# Interface swaps in a minibinder against the arginine repressor

Target, the arginine repressor from Actinomycetota: MSAVSEAAVSRERRRARLRELVAQYAVSSQAELVDLLTDSGHAATQATVSRDLDDLAITKSRGADGRITYALPEMPALAQALRQYVVAIESSGNLAVIRTPPGTAAAVAIAIDGGDVPGVLATLQGDDTVLVVAREPATGRDVADRLEATKTGQAPASDRP

Starting binder: MITIAEFLERASRRYGVRAPLDGPLDEPARNRLPEGSPEFRRLAEAIEAAVRLGFPDIRLRYRPPQ

Modelled complex:
């Protein structure tokens, strides 16, 4: 028995509205979110909203006016493409070698081109592989490390302080 | 000095592969490379790697110096 419950549908509708509210309004408290959801016709408690915020990765951040309000997570297009499609990143001489699922190399190559990655001279794309050519003085390893750091959100694989 | 378009045409003849000029969204055809430059050598090496890996076409996106 694997029918989708009415509670699951209701939860998804509530979460969709929560995302809209956070995107459209400067909201600074969970109590305000409960009120806004209730006014929109969704059953909501502070516990429900707290769980929704955690599950949706919605956190407080400083807005344009200096106030701390809830905001949707942002991810640069390059990081998103790397996380979604890249199977492995290796290096060989002057090349970073990126493995992807079949048919997705183009999406990765386009994202790299648009992401202004330092030290990239060119990309060549196949079906399941992207070759990223490093421009002097960068090496293939330098470029691969930069791409890996972008994918994971960490500093490049360097032992520097 | 050769253009990226001329470079790709020479690579296509040398390796027997298709290297279309309009594969990337950018217009690399107008950019020029000194023959023997580090950029020229690295691009040539990359083409050879793509041929060894069996790329059906050499679809290259060139990024000019900033």
């Amino acid at each position: 028995m694997s029918a989708v419950s009415e509670a699951a549908v209701s939860r998804e509708r509530r979460r969709a509205r929560l995302r809209e509210l956070v995107a459209q309004y400067a909201v600074s408290s969970q109590a305000e979110l409960v009120d806004l959801l209730t006014d929109s016709g969704h059953a909501a408690t502070q516990a429900t909203v707290s769980r929704d915020l955690d599950d949706l990765a919605i956190t407080k951040s400083r807005g344009a006016d200096g106030r701390i309000t809830y905001a949707l997570p942002e991810m640069p297009a390059l990081a998103q493409a790397l996380r979604q499609y890249v199977v492995a990143i290796e290096s060989s001489g002057n090349l970073a070698v990126i493995r992807t699922p079949p048919g997705t190399a183009a999406a990765v190559a386009i994202a790299i081109d648009g992401g202004d990655v330092p030290g990239v001279l060119a990309t060549l794309q196949g079906d399941d592989t992207v070759l990223v050519v490093a421009r002097e003085p960068a090496t293939g390893r330098d470029v691969a490390d930069r791409l890996e750091a972008t994918k994971t959100g960490q500093a490049p694989a360097s032992d520097r302080p | 000095m050769i253009t990226i378009a001329e470079f790709l045409e020479r690579a296509s003849r040398r390796y027997g592969v298709r290297a279309p000029l309009d594969g990337p969204l950018d217009e690399p055809a107008r950019n020029r490379l000194p023959e023997g430059s580090p950029e020229f050598r690295r691009l040539a090496e990359a083409i050879e790697a793509a041929v060894r890996l069996g790329f059906p076409d050499i679809r290259l996106r060139y990024r000019p110096p900033q």

All structures and binding changes described here are computed predictions, not laboratory measurements.

## The second helix and neighbouring strand

The first variant combines E39I and D57S. Binder Glu39, in the second helix, lies against target Leu121 and forms a salt bridge with Arg135, while the binder's loop residue Asp57 grazes target Gln125. The swaps are expected to leave the complex about as stable, and the starting design remains the parent sequence. Ile39 keeps the Leu121 contact, suggesting that the salt bridge is dispensable here.

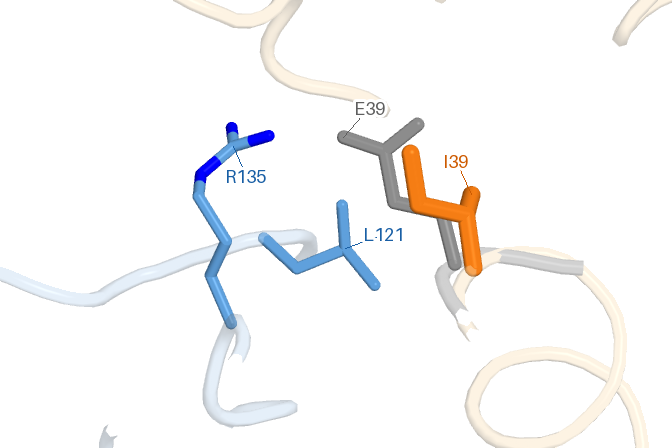
E39I beside target Leu121 and Arg135, with the old side chain gray, the new one orange and target residues blue. Dashes in these pictures mark polar contacts in a single prediction; the text goes by what most predictions agree on, which may be fewer bonds.

E39Y comes next, with L60Q and P65S. On the binder's strand, Leu60 meets target Ala122 and Leu124; beyond it, Pro65 rests on target Arg135. The combination seems to diminish predicted affinity greatly. No reliable binding arrangement emerges, possibly because polar glutamine suits the nonpolar patch poorly.

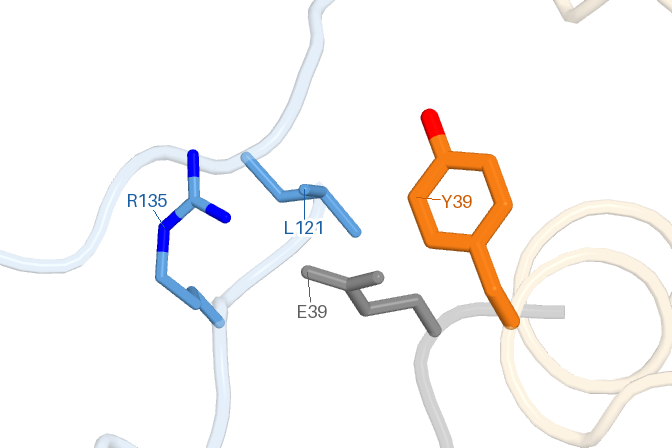
E39Y with target Leu121 and Arg135.

D26S, L43W and E45D alter a binder loop residue without steady target contact, Leu43 against target Leu121, and Glu45, which hydrogen-bonds to target Asn94. Should they be adopted, the target is predicted to be held far more weakly. The binder's placement becomes uncertain. Tryptophan may be too bulky, or aspartate too short.

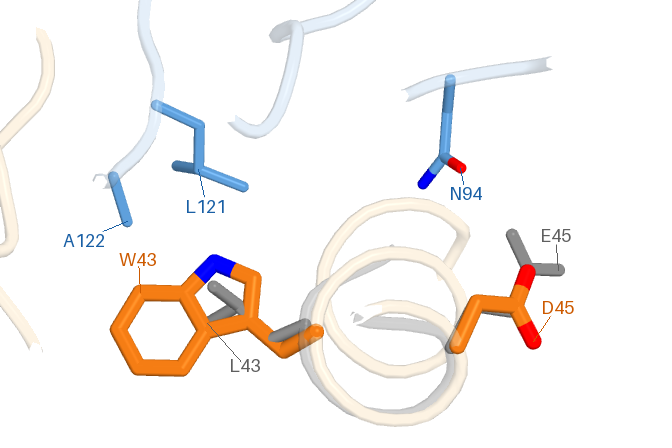
L43W and E45D near target Asn94, Leu121 and Ala122.

Another variant pairs L60Q with A50K, at a binder helix alanine that just reaches target Leu124 and Leu131. For modelled binding, the pair is very harmful. No dependable complex results, and either swap could put a polar group against these leucines.

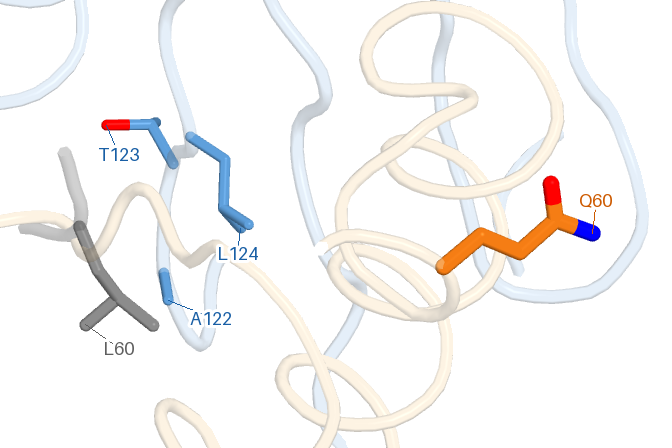
L60Q overlaid on the parent's pose, with target Ala122, Thr123 and Leu124.

R42T and F55Y change two extensively engaged binder residues. Arg42 hydrogen-bonds to target Asn94 and the backbone of Ala134 and Ala138, and lies against Glu136. Phe55 covers target Leu124, Gln125, Gly126, Thr129 and Leu131. Benchmarked against the parent sequence, the variant ranks far lower for predicted binding. Its geometry is unresolved; threonine probably lacks arginine's reach, though the tyrosine may also contribute.

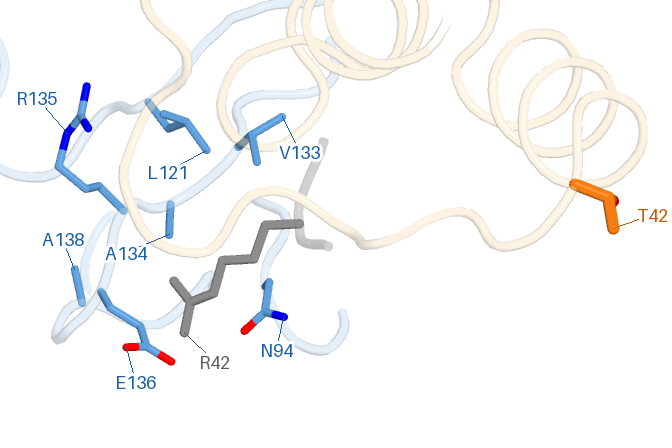
R42T overlaid on the parent's pose, near target Asn94, Ala134, Glu136 and Ala138.

R42Y replaces the same arginine, alongside Y62F at a binder strand residue touching target Leu121. Per the model, binding moves sharply downward. Phe62 retains its contact and Tyr42 hydrogen-bonds to target Glu136, but arginine's hydrogen bonds disappear, as does the one between binder Glu45 and target Asn94. Losing this network is the likely cost.

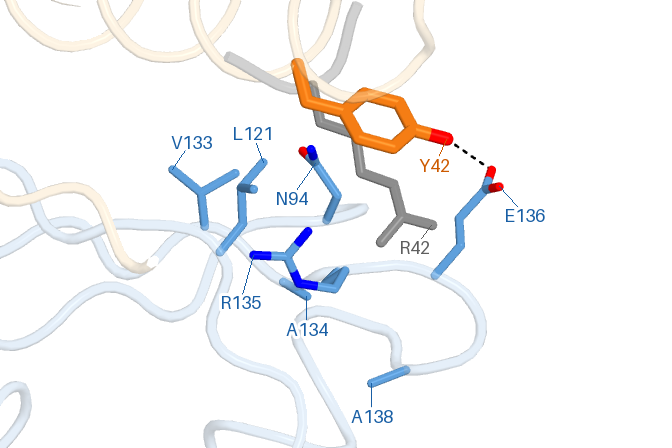
R42Y among target Asn94, Ala134, Glu136 and Ala138.

A19I changes a binder loop residue with no steady target contact, and L60M the leucine against target Ala122 and Leu124. Together they are expected to strengthen the complex, and both enter the parent sequence. Met60 keeps the same partners and binder Arg61 gains a salt bridge to target Asp113, although binder Ala46 and Phe55 lose their packing against Leu124. Flexible, nonpolar methionine may help the strand settle, but its effect cannot be separated from that of Ile19.

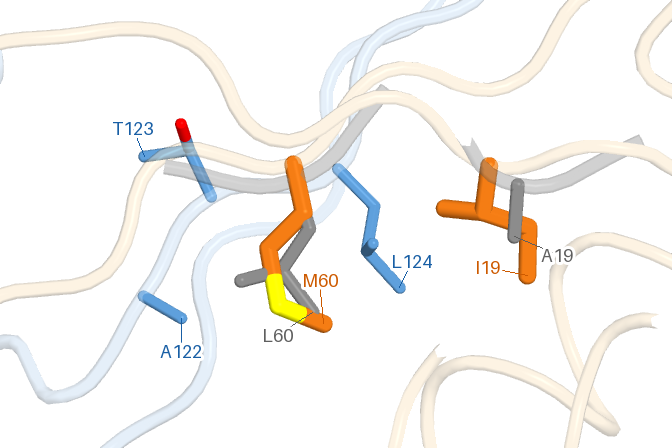
L60M and A19I, with target Ala122, Thr123 and Leu124.

## Around target Leu121 and Gln125

E39W and Y62W place tryptophan at two binder positions that touch target Leu121. The pair seems to diminish computed affinity severely. The binder cannot be placed with confidence, perhaps because two large rings crowd one leucine.

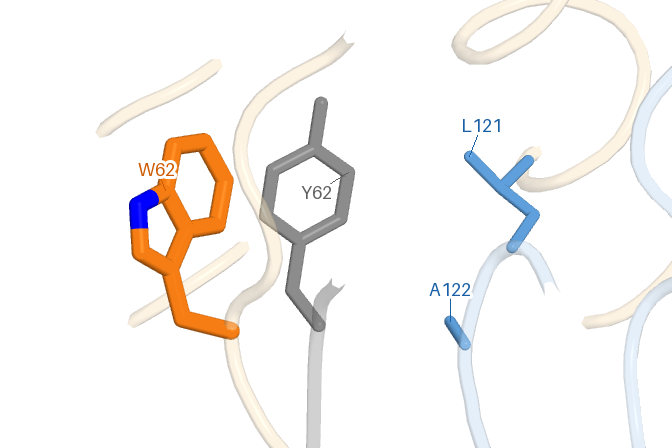
Y62W beside target Leu121 and Ala122.

E39L replaces the binder's partner for target Leu121 and Arg135, while R41K changes a helix residue lacking steady target contact. With both adopted, the target is predicted to be held much more weakly. Leu39 still meets Leu121, but binder Ala46 and Arg61 lose contact with target Val133 and Ala109, respectively. Since the earlier Ile39 variant is tolerated, these small changes do not readily explain the drop.

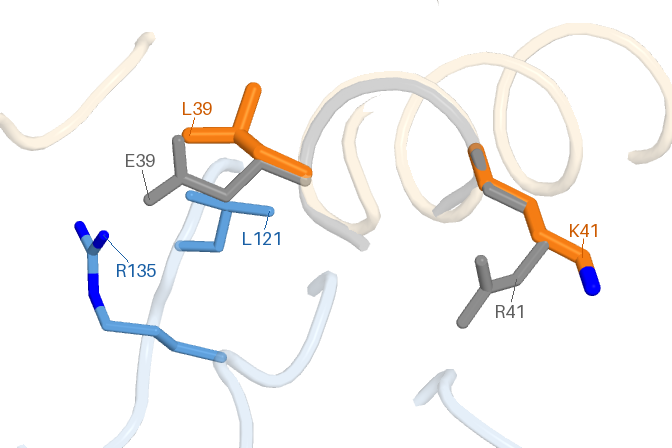
E39L and R41K near target Leu121 and Arg135, with the parent overlaid on the variant's pose.

E39Y returns with R59G. Binder Arg59 lies against target Gln125, and their backbones share a hydrogen bond. For predicted binding, the combination is very harmful. Gly59 keeps only the backbone bond, Tyr39 keeps only target Leu121, and binder Met60 leaves target Ala122. Glycine may loosen the approach to the strand.

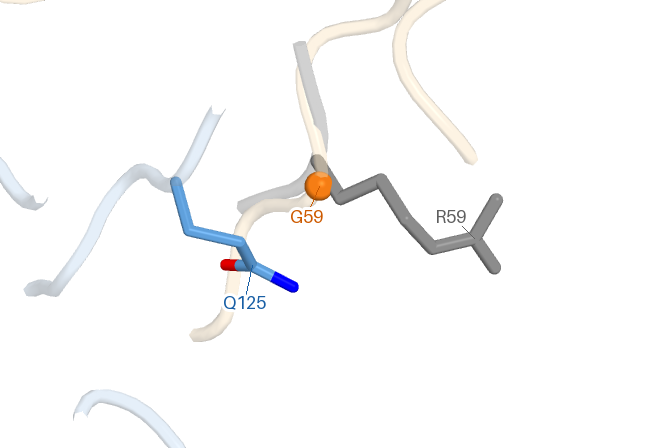
R59G beside target Gln125.

L25Y, F55W and R59P all fall in binder loops. Leu25 makes no steady target contact, Phe55 covers target Gln125, Gly126, Thr129 and Leu131, and Arg59 pairs with Gln125. Against the parent sequence, this variant ranks higher for predicted binding, and all three swaps are carried forward. Trp55 adds target Leu124 to phenylalanine's contacts, while Pro59 preserves both interactions with Gln125. A broader ring and a stiffer loop plausibly help, although no swap is tested alone.

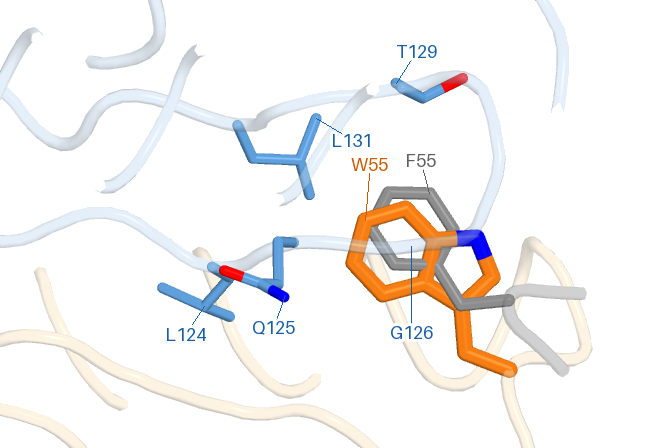
F55W with target Leu124, Gln125, Gly126, Thr129 and Leu131.

## The region around target Arg135

L43R and R63N alter the binder leucine on target Leu121 and a strand arginine. Arg63 forms salt bridges with target Asp113 and Asp116, touches Val120, and hydrogen-bonds through its backbone to Leu121 and Arg135. Modelled binding moves steeply downward. No trustworthy pose remains, and burying a charge or removing the salt bridges could each account for this.

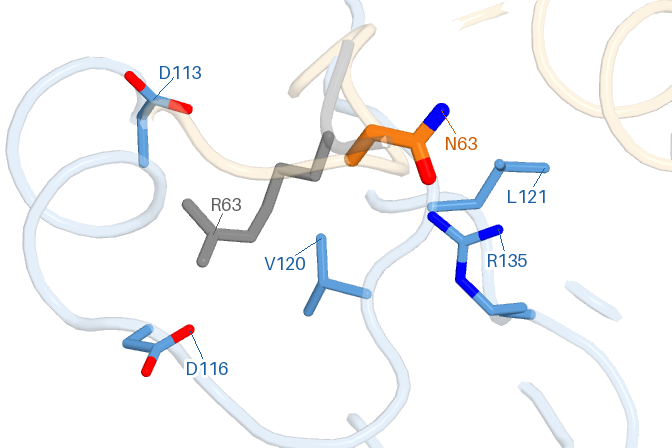
R63N overlaid on the parent's pose, with target Asp113, Asp116, Val120, Leu121 and Arg135.

E39K, A46Q and L53I run along the binder's second helix, where Glu39 pairs with target Arg135, Ala46 sits on target Leu124 and Leu53 brushes target Leu131. They are expected to weaken the complex greatly. The new contacts are uncertain, but lysine may repel Arg135 and glutamine may not fit alanine's space.

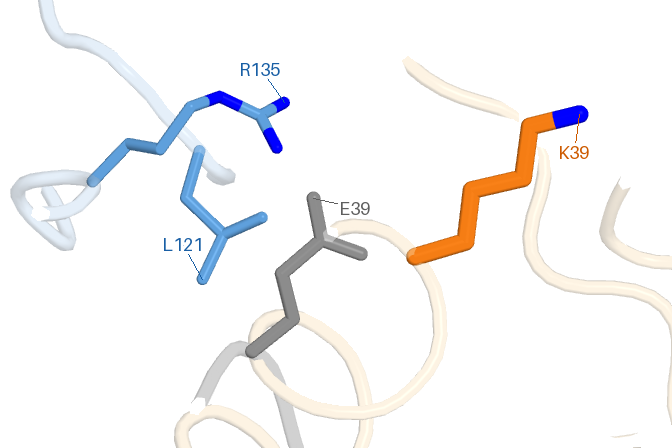
E39K overlaid on the parent's pose, beside target Leu121 and Arg135.

E39Y and L43F make two binder neighbours of target Leu121 aromatic. The pair seems to diminish predicted affinity. Tyr39 trades the salt bridge with target Arg135 for packing and a hydrogen bond, and Phe43 additionally reaches target Ala122. The added contacts bring no net gain and do not clearly explain the decline.

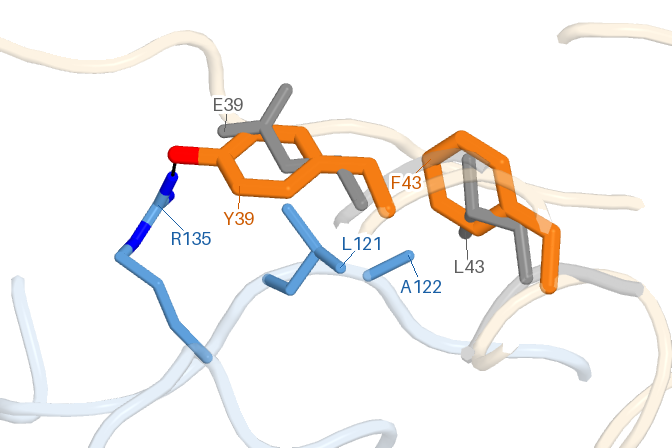
E39Y and L43F with target Leu121, Ala122 and Arg135.

R42S and W55G remove the binder arginine bonded to target Asn94, Ala134 and Ala138, and the ring spanning target Leu124 and Leu131. Should both be adopted, the expected hold on the target is far weaker. Ser42 only skims the surface and Gly55 makes no lasting contact. New packing by binder Ile47, Ala50 and Leu53 apparently cannot replace the two large side chains.

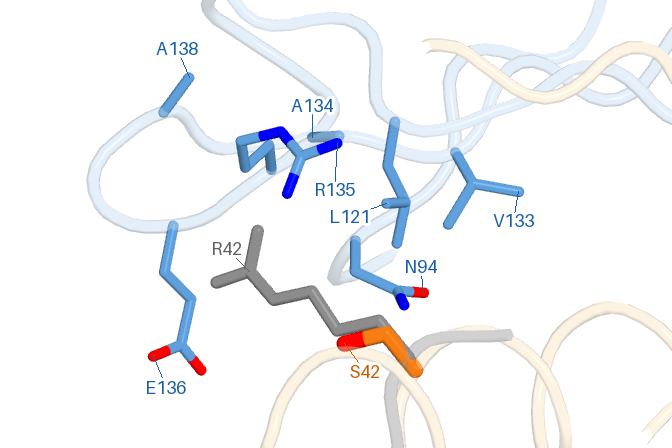
R42S near target Asn94, Leu121, Val133, Ala134 and Ala138.

## The outlying loop and the face over target Leu124

E27A and N31V change binder loop residues that have no steady target contact. For computed binding, the pair is beneficial, and both join the parent sequence. Neither new residue engages the target, so contacts do not explain the gain; an effect on the binder's own fold is possible.

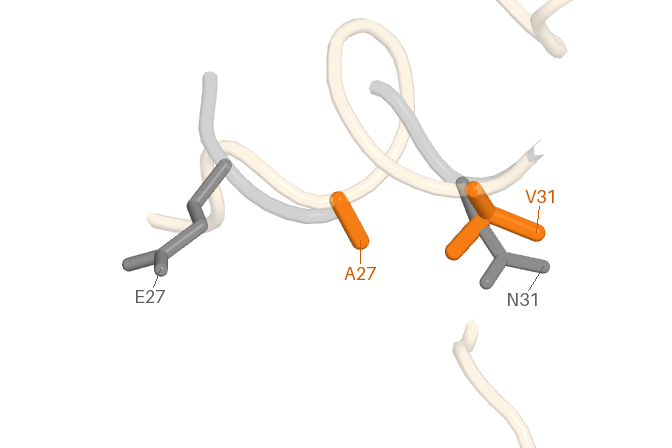
E27A and N31V, with the parent overlaid on the variant's pose and no target residue close enough to draw.

A50F accompanies R61V. Binder Ala50 lightly touches target Leu124 and Leu131, while binder Arg61 lies on target Ile110, forms a salt bridge with Asp113 and pairs with the Thr123 backbone. Benchmarked against the parent sequence, the variant ranks far lower for predicted binding. Its placement is unreliable. Phenylalanine may crowd the interface, and valine cannot supply the salt bridge.

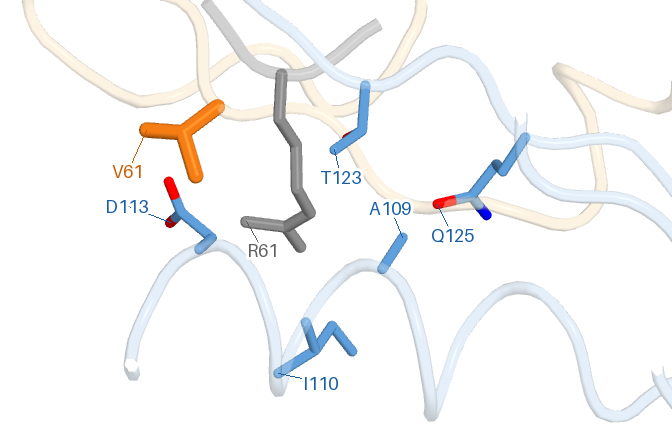
R61V overlaid on the parent's pose, near target Ile110, Asp113 and Thr123.

P24H and A46I replace a binder loop proline without steady target contact and the helix alanine on target Leu124. Per the model, binding moves far downward. No convincing pose emerges. Branched isoleucine may push the helix away, or losing proline may unsettle the loop.

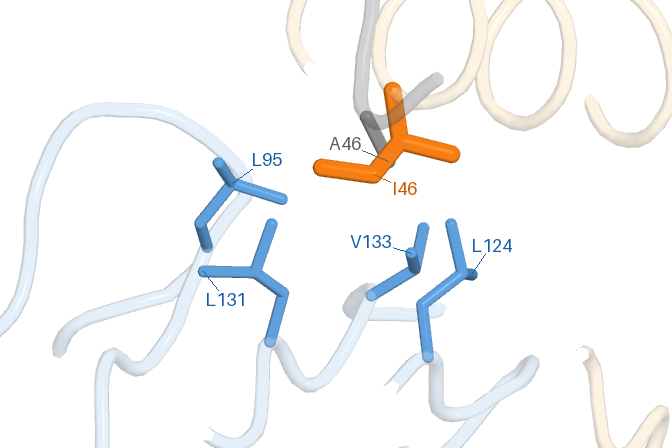
A46I with target Leu95, Leu124, Leu131 and Val133.

## The whole interface

The best design carries A19I, L25Y, E27A, N31V, F55W, R59P and L60M. Its predicted binding is far better than that of the start, and its interface is modelled with confidence.

Final binder: MITIAEFLERASRRYGVRIPLDGPYDAPARVRLPEGSPEFRRLAEAIEAAVRLGWPDIPMRYRPPQ

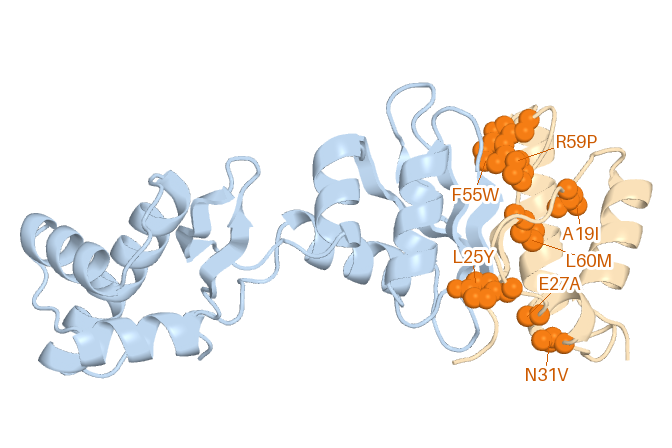
The final complex, with the target pale blue, the binder pale orange and side chains that differ from the start as orange spheres.

The predictions favor a binder whose positions 59, 61 and 63 pair with the backbone of target Gln125, Thr123 and Leu121. Proline suits position 59, while arginines at 61 and 63 complement the acidic patch of target Asp113 and Asp116. Binder Arg42 supplies long-reaching hydrogen bonds to target Asn94, Ala134 and Ala138, with binder Glu45 also engaging Asn94. The target's exposed leucines appear to prefer well-fitted nonpolar partners on the binder: a broad ring at 55, methionine at 60, leucine at 43 and small residues at 46 and 50.

The predictions disfavor variants that enlarge binder positions 43, 46 or 50, put a polar side chain at 60 or glycine at 55 or 59, or replace Arg42, Arg61 or Arg63. Glutamate remains the safest choice at 39, although its salt bridge is absent from the final model. Because every variant combines swaps, these single-position preferences remain inferences.